The surface we are looking at belongs to a DUF6673 domain-containing protein. It is largely helical, with a stretch of hydrophobic side chains bordered by charged ones, and a 90-residue minibinder covers it with its second and third helices. All the structures and binding effects here are computed rather than measured, so they may be mistaken.

Here is the target: MAQPLSCGGGFMRPTEQCRGSTGGPHTRKEDIVMLTVLGKEIDFDVTSPADMQRYLDAEAAMQRAAASLPPDPNPAAMATMEGLRAYQDYLAAQCKLLTDFIDTAFGDGTCNALLGPKTSLSTLLDVMEALHDAISSQGVQYAQRFAAYKPNRATRRKAAK

And here is the starting binder: MKSLIELVREVAEEIKEQAKQLFDEEEFEIAEEEIDSITEQFIQIIIENDLDDDDDDDLKEEILQIFYPTLIFIIPFLYFIARYKRRRRR

Co-folded model of the target and the binder:
């Protein structure tokens, strides 16, 4: 297992035709559980300190941006051009808040990879649900993996003595 | 000395109390349901694998180092999901 990269039978090594063939996560897909979100793989690890820091930075930026959100639109004002424009500005601000959070937390271009260039509040919230499910599943999978490698209780008690 | 199951439940309750500050009552019910679901999945893993060992602090720490971040990471997602579900209803 230590050398899945050193293929004894030919060079499968590089995906170097890819932009960064030099380093991607590169040959360890069986060693790391990636998030699978809407059929795409996202490099995120709930136990990674670097990913935690990126997440904390994203949350702080989101909190600052949320403080600048326009007020909720008044439905009665939607009968005017001015009210309709305010509603559009509100939708755009909500979409930007979610897009910026996702891209900051999970990497530039994540929303575009998941949804393409056109976004809507509904599809961004679908992404948020999918991310929630993937992250919680990753945490559960790590606990299952940890449990699979631990000796049973009787063995652990003997070893601790 | 608290069992691992007791510690997992205590962490979940602490996170729910912190989350309560972010949600109204209806939003919190949605978020609580999701936090409880994840919590019970971890507890099931602990039971099925006989990990509930009162005397093994290293084991407790290892599980909590997975569990706590998992719950922390989902809070912002639950906040938006719960608010969206509420808005969609009216």
């Amino acid at each position: 297992m230590a050398q899945p990269l050193s293929c004894g039978g030919g060079f499968m090594r590089p995906t170097e035709q890819c932009r960064g063939s030099t380093g991607g996560p590169h040959t360890r897909k069986e060693d790391i559980v990636m998030l699978t979100v809407l059929g795409k793989e996202i490099d995120f690890d709930v136990t990674s300190p670097a990913d935690m820091q990126r997440y904390l930075d994203a949350e702080a930026a989101m909190q600052r941006a949320a403080a600048s959100l326009p007020p909720d639109p008044n439905p009665a004002a939607m009968a005017t051009m001015e009210g309709l424009r305010a509603y559009q500005d509100y939708l755009a601000a909500q979409c930007k808040l979610l897009t910026d959070f996702i891209d900051t937390a999970f990497g530039d271009g994540t929303c575009n990879a998941l949804l393409g260039p056109k976004t809507s509040l509904s599809t961004l919230l679908d992404v948020m649900e999918a991310l929630h499910d993937a992250i919680s599943s990753q945490g559960v999978q790590y606990a299952q993996r940890f449990a699979a490698y631990k000796p049973n209780r009787a063995t652990r008690r003997k070893a601790a003595k | 000395m608290k069992s691992l199951i007791e510690l997992v439940r205590e962490v979940a309750e602490e996170i729910k109390e912190q989350a309560k500050q972010l949600f109204d009552e209806e939003e919190f019910e949605i978020a609580e349901e999701e936090i409880d679901s994840i919590t019970e999945q971890f507890i099931q893993i602990i039971i099925e694998n006989d990990l509930d060992d009162d005397d093994d602090d290293d084991l407790k720490e290892e599980i909590l180092q997975i569990f706590y971040p998992t719950l922390i990471f989902i809070i912002p997602f639950l906040y938006f999901i719960a608010r969206y579900k509420r808005r969609r209803r009216r």

Each variant is built on the running best and compared with it. Mutations are always in the binder.

We begin with I66M, in the third helix, where the isoleucine rests against the target's G139 and Y142. The predicted outlook for binding is negative. Methionine keeps Y142 and trades G139 for A143 and F146. These contacts don't explain the decline, and we keep the starting design.

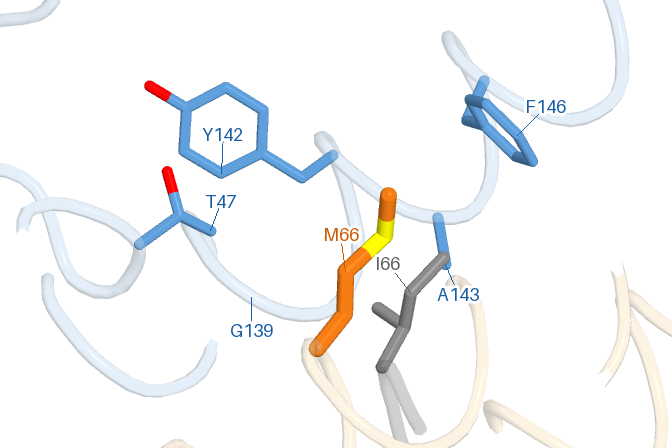
I66M near the target's G139, Y142, A143 and F146, with the old side chain gray, the new one orange and target residues blue. Here and below, any dashes link polar atoms that lie close in one sampled model; the discussion ignores those that don't recur across predictions.

In N49V/D53L, the second-helix N49 touches the target's A147, and D53, in the following loop, forms a salt bridge with the target's R156. Modelled binding goes down against the running best. Valine still meets A147, while leucine finds no lasting partner. The lost charge pair may contribute, but we cannot separate the two mutations.

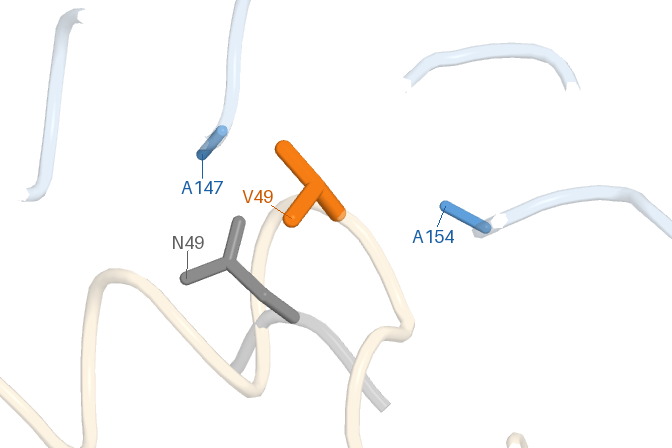
N49V beside the target's A147 and A154.

Now Y84R, toward the end of the third helix, where tyrosine lies against the target's L125. Were the binder to take this on, the expected result would be better binding. Arginine keeps L125, forms salt bridges with the target's D126 and E129, and hydrogen-bonds to the side chain and backbone of its S122. It probably suits this spot because its carbon stem can cover the leucine while its charged tip reaches the acids. Y84R enters the running best.

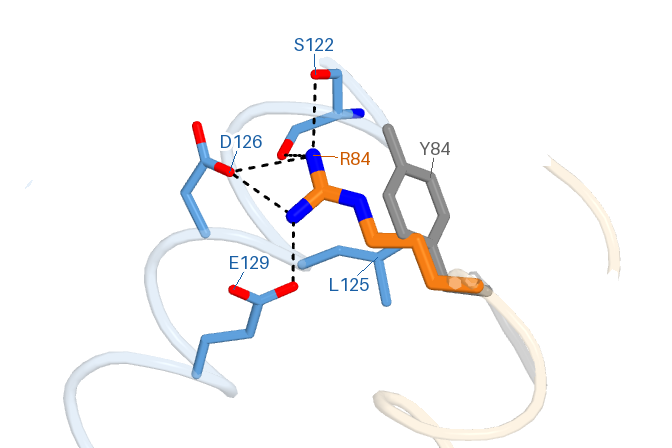
Y84R with the target's S122, L125, D126 and E129.

Consider E48K/I63Y/P69V/R84V. E48 has no regular partner, I63 touches the target's F146, P69 grazes its V46 and M52, and R84 holds the network we just saw. The computed effect is weaker engagement. The binder shifts, with K48 still free, Y63 on A143 and F146, and V69 on M52. V84 retains only L125, so the missing polar bonds are a plausible cause, though nothing isolates them.

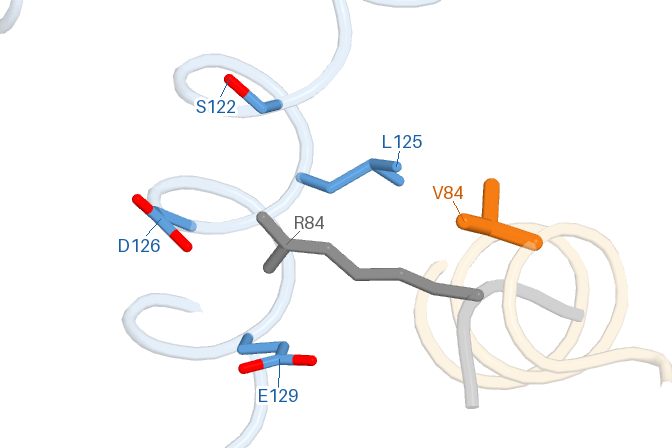
R84V with the target's S122, L125, D126 and E129.

Next comes D53W/T70L. In the running best, D53 pairs with the target's R153, and T70 sits against its G139. With these mutations introduced, predicted affinity falls sharply. Tryptophan makes no stable contact, leucine adds the target's I135, and the binder moves. Glycine lets a neighbouring helix come very close, so leucine may be too bulky here, although D53W could share the blame.

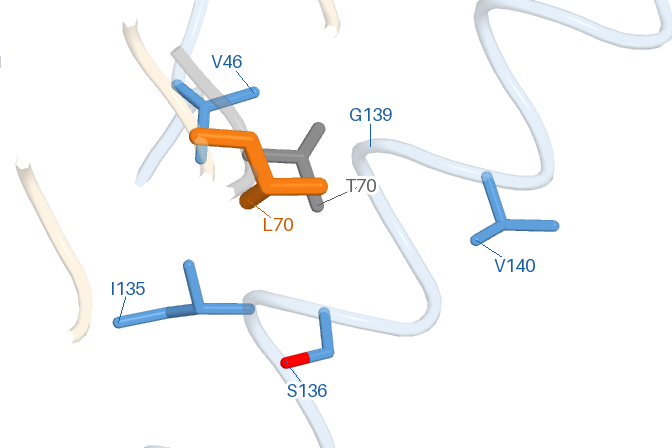
T70L near the target's V46, I135, S136 and G139.

D53E/F80Y changes that same aspartate, along with a phenylalanine nestled among the target's M62, L98, L125 and M128. The model suggests that recognition is essentially unaffected. Glutamate loses the salt bridge, and tyrosine keeps all those neighbours except M62. So the charge pair at 53 seems dispensable, which makes it a doubtful explanation for the earlier losses. The running best stands.

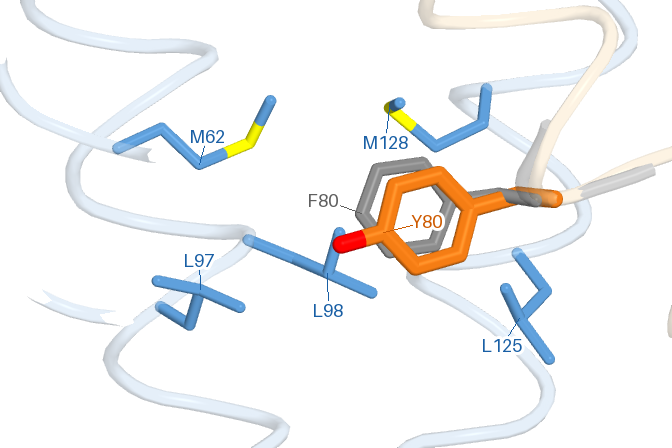
F80Y among the target's M62, L97, L98, L125 and M128.

In F42L/L59Y, the second-helix F42 covers the target's G139, V140 and A143, while the third-helix L59 meets its F146 and K150. Here the predicted outlook is strongly negative. L42 only brushes V140, and Y59 keeps just K150. The binder shifts, and its I38, Q41 and I45 all lose contacts. A broad ring over small target residues may be what seats the second helix, but either mutation could be responsible.

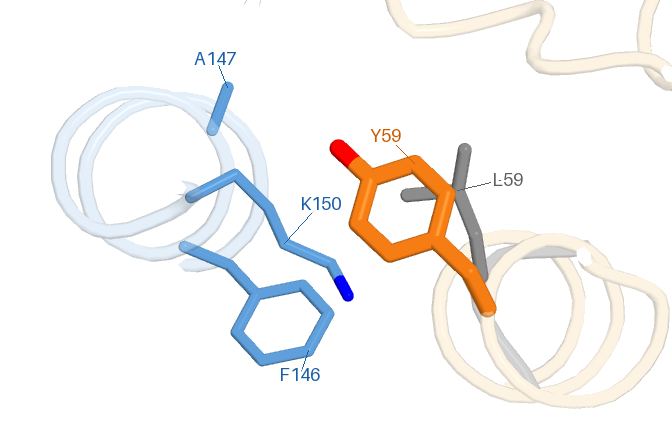
L59Y by the target's F146, A147 and K150, with the old binder laid onto the new pose.

Now take L22E/I66M/F67L/I72R. Neither L22 nor F67 has a persistent target contact, I66 touches the target's G139 and Y142, and I72 just reaches its Y55. Modelled binding goes up. E22 and L67 remain out of contact, M66 lies on Y142, A143 and F146, and R72 forms a salt bridge with the target's E59. That bridge is an attractive explanation, especially as I66M alone was unfavorable, but the gain belongs to the set. All four mutations are carried forward.

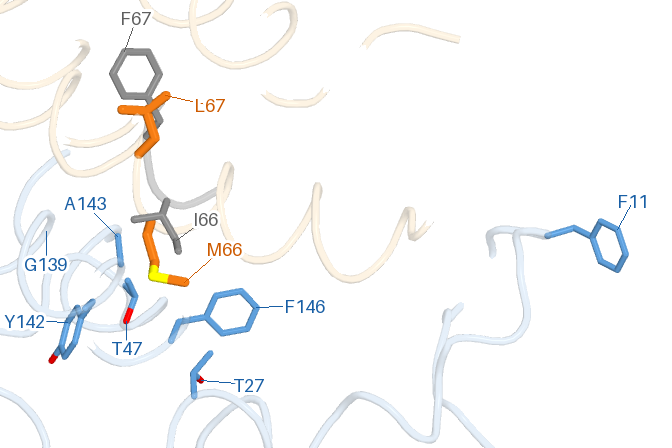
I66M and F67L, with target residues including G139, Y142, A143 and F146.

With P69T/F73L we stay in the third helix. P69 now touches the target's V46 and M52. F73 sits among its F44, V46, M52, Y55 and L56, with a backbone hydrogen bond to Y55. Were the binder to adopt both, we would expect an improvement in binding. Threonine keeps M52, and leucine exchanges L56 for I135 while preserving the rest. Removing a proline may relax the helix, and leucine may fit the hollow more comfortably; we cannot tell which matters. Both join the running best.

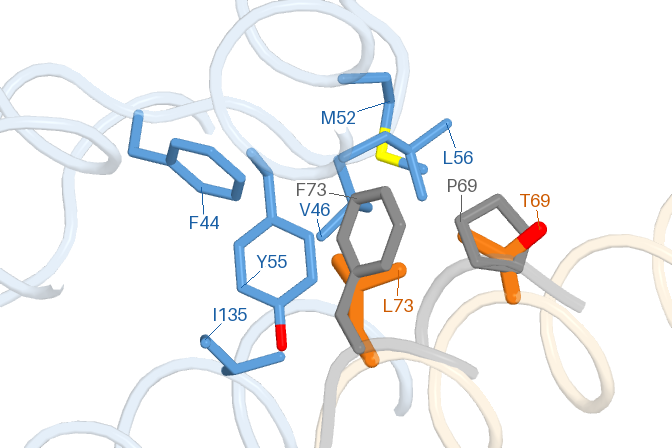
F73L and P69T near the target's F44, V46, M52, Y55, L56 and I135.

E62L replaces a glutamate that leans on the target's F146. The computed effect leaves engagement comparable to the running best. Leucine touches the same ring, presumably offering much what the carbon portion of glutamate already supplies. We keep E62.

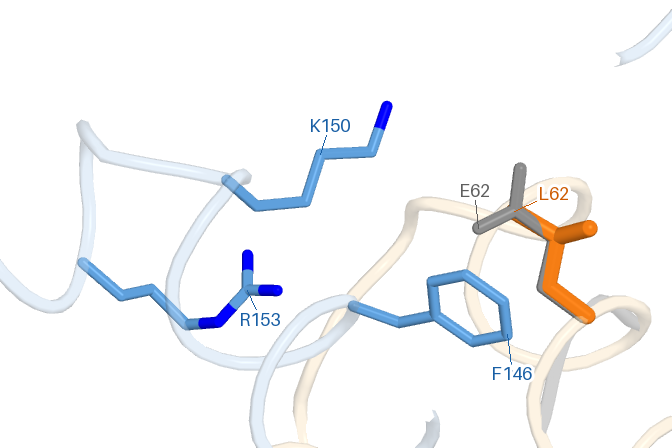
E62L near the target's F146, K150 and R153.

R83K alters an arginine that forms a salt bridge with D72 in a target loop. With lysine introduced, predicted affinity holds steady. The shorter side chain hardly reaches D72, suggesting that this bridge adds little. R83 stays.

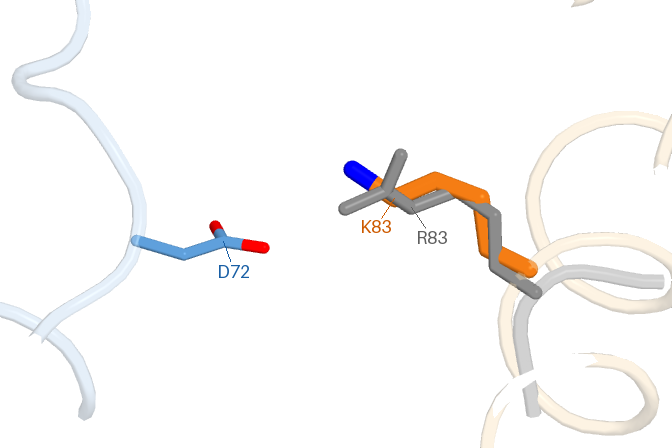
R83K beside the target's D72.

T70H returns us to the threonine facing the target's G139. The model suggests that this mutation hinders recognition. Histidine adds contacts with the target's V46 and I135 and hydrogen-bonds to its Q138 and the G139 backbone. Meanwhile, the binder's I63 loses F146 and its M66 loses V46. As with leucine, a larger residue here may disturb the close fit, whatever it gains locally.

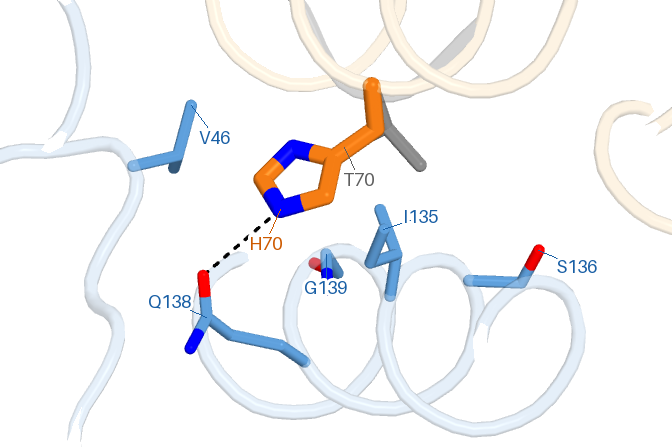
T70H with the target's V46, I135, S136, Q138 and G139.

Over on the second helix, Q41V changes a glutamine lying against the target's V140. The predicted outlook is neutral. Valine maintains that contact, so a little nonpolar surface appears to be enough. The running best is unchanged.

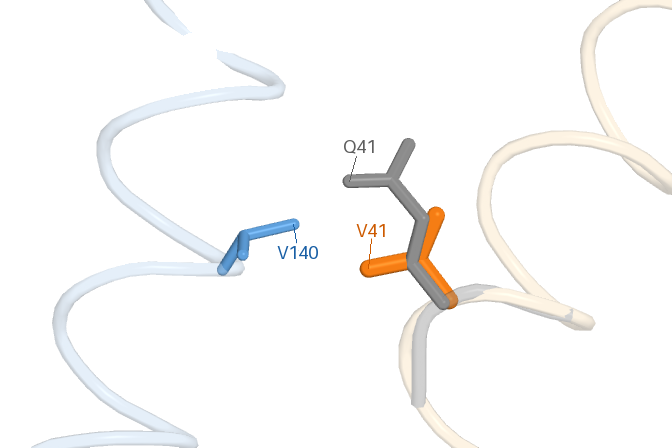
Q41V next to the target's V140.

Now M66Q/L73W/I81H/R88Y. M66 touches the target's V46, G139, Y142 and F146, L73 occupies the hollow by its F44 and Y55, I81 meets its E129 and H132, and R88 has no steady partner. Modelled binding drops far below the running best. Q66 loses V46, W73 loses F44, and Y88 stays free. H81 gives up H132 and hydrogen-bonds to E129, while the binder's R84 loses its bridge to E129 and its bond to the S122 side chain. Crowding at 73 and competition for E129 are both possible causes.

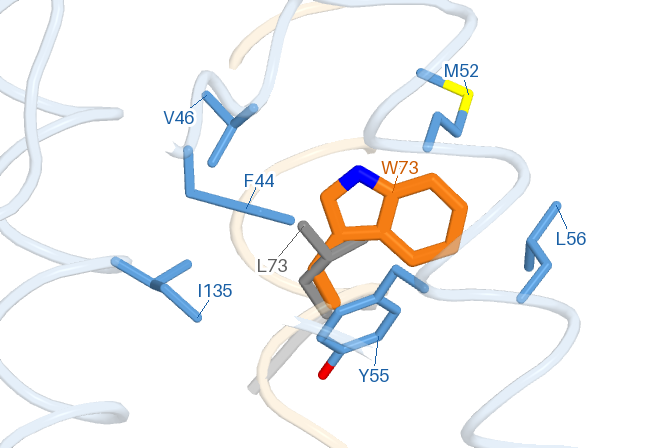
L73W among the target's F44, V46, M52, Y55, L56 and I135.

F77W concerns a ring surrounded by the target's Y55, F101, F106, M128, L131, H132 and I135. Were the binder to take on tryptophan, the expected result would be a large loss of binding. The neighbours stay the same, although the binder's L78 loses H132. The contacts alone say little about so large a drop; the pocket is probably too tight for the bigger ring.

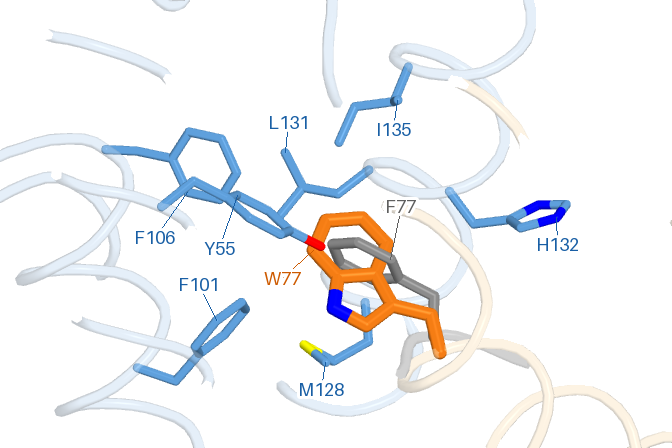
F77W surrounded by the target's Y55, F101, F106, M128, L131, H132 and I135.

I45T changes a second-helix isoleucine that touches the target's A143 and Q144. Computed engagement is about the same as before. Threonine keeps only Q144, and the binder's I63 also loses A143, so this patch seems forgiving. We retain I45.

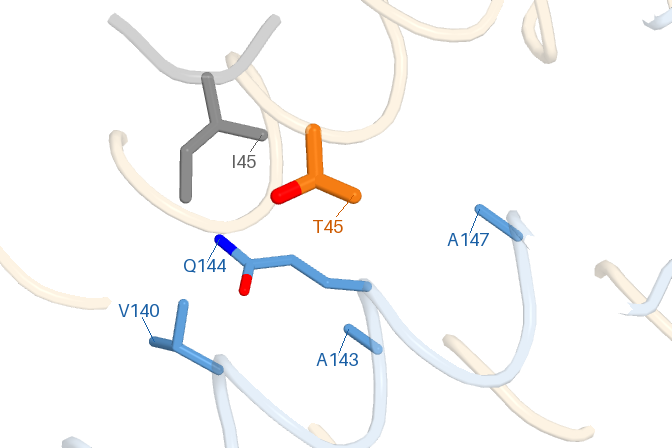
I45T near the target's V140, A143, Q144 and A147.

I45V/F80Y pairs that position with F80, which now touches the target's M62, L97, L98, L125 and M128. With both introduced, predicted affinity is level. Valine preserves the isoleucine's contacts, while tyrosine loses M62 and L97 and picks up the target's A2. Again the site seems to accept either ring, and neither mutation is kept.

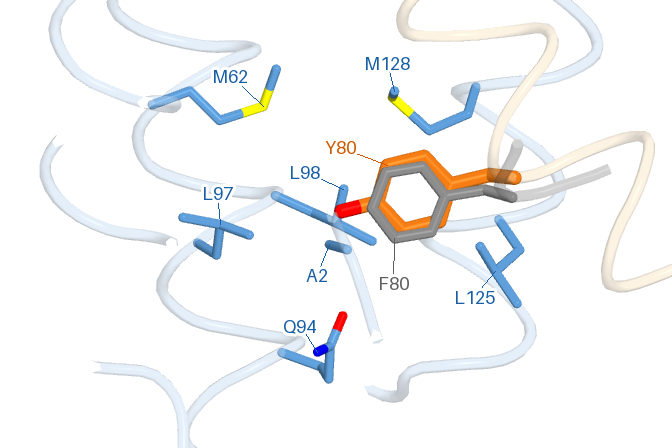
F80Y with target residues including A2, M62, L97, L98, L125 and M128.

M66L/F77I changes the methionine spanning the target's V46, G139, Y142 and F146, and the phenylalanine in the pocket by its F101 and F106. The model suggests no real change in recognition. Leucine swaps V46 for A143, and isoleucine keeps only M128, L131 and H132. Unless L66 is compensating, the pocket tolerates a smaller occupant much better than a larger one. The running best remains in place.

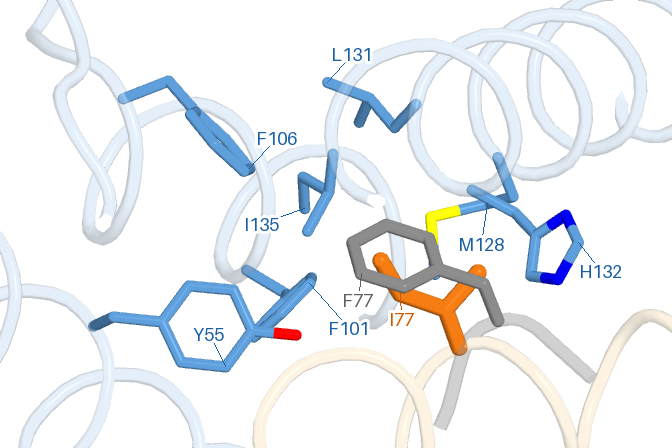
F77I with the target's Y55, F101, F106, M128, L131, H132 and I135.

The best design overall therefore carries L22E/I66M/F67L/P69T/I72R/F73L/Y84R. It has a confidently modelled interface and is predicted to bind far better than the starting design.

Its sequence is: MKSLIELVREVAEEIKEQAKQEFDEEEFEIAEEEIDSITEQFIQIIIENDLDDDDDDDLKEEILQMLYTTLRLIIPFLYFIARRKRRRRR

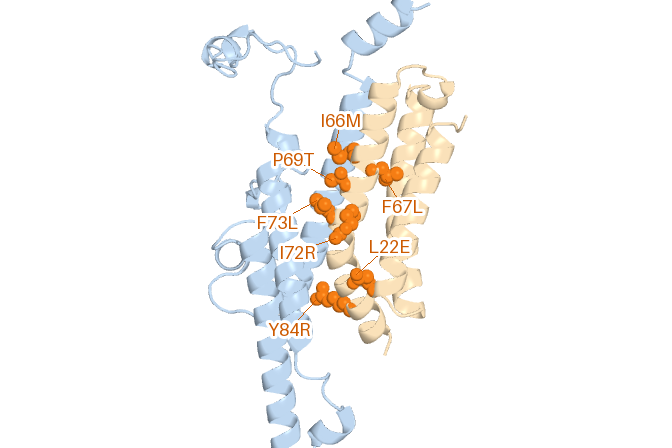
The whole final complex, with the target pale blue, the binder pale orange and side chains that differ from the start as orange spheres.

So what does this target want? The predictions favor a hydrophobic face along the binder's third helix: leucine at 73, phenylalanine or possibly isoleucine at 77, and phenylalanine or tyrosine at 80. They favor a small residue such as threonine at 70, opposite the target's G139. F42 and L59 are worth preserving, though they were only changed together.

Beside that face, the clearest predicted gain comes from arginine at 84, reaching the target's S122, D126 and E129. Arginine at 72, facing the target's E59, and threonine in place of proline at 69 are favored as parts of combinations. Binder positions 41, 45, 62 and 83 appear tolerant of the modest changes tried. Above all, the predictions argue against extra bulk at 70 and 77, and against combinations that break up the polar network around the binder's R84.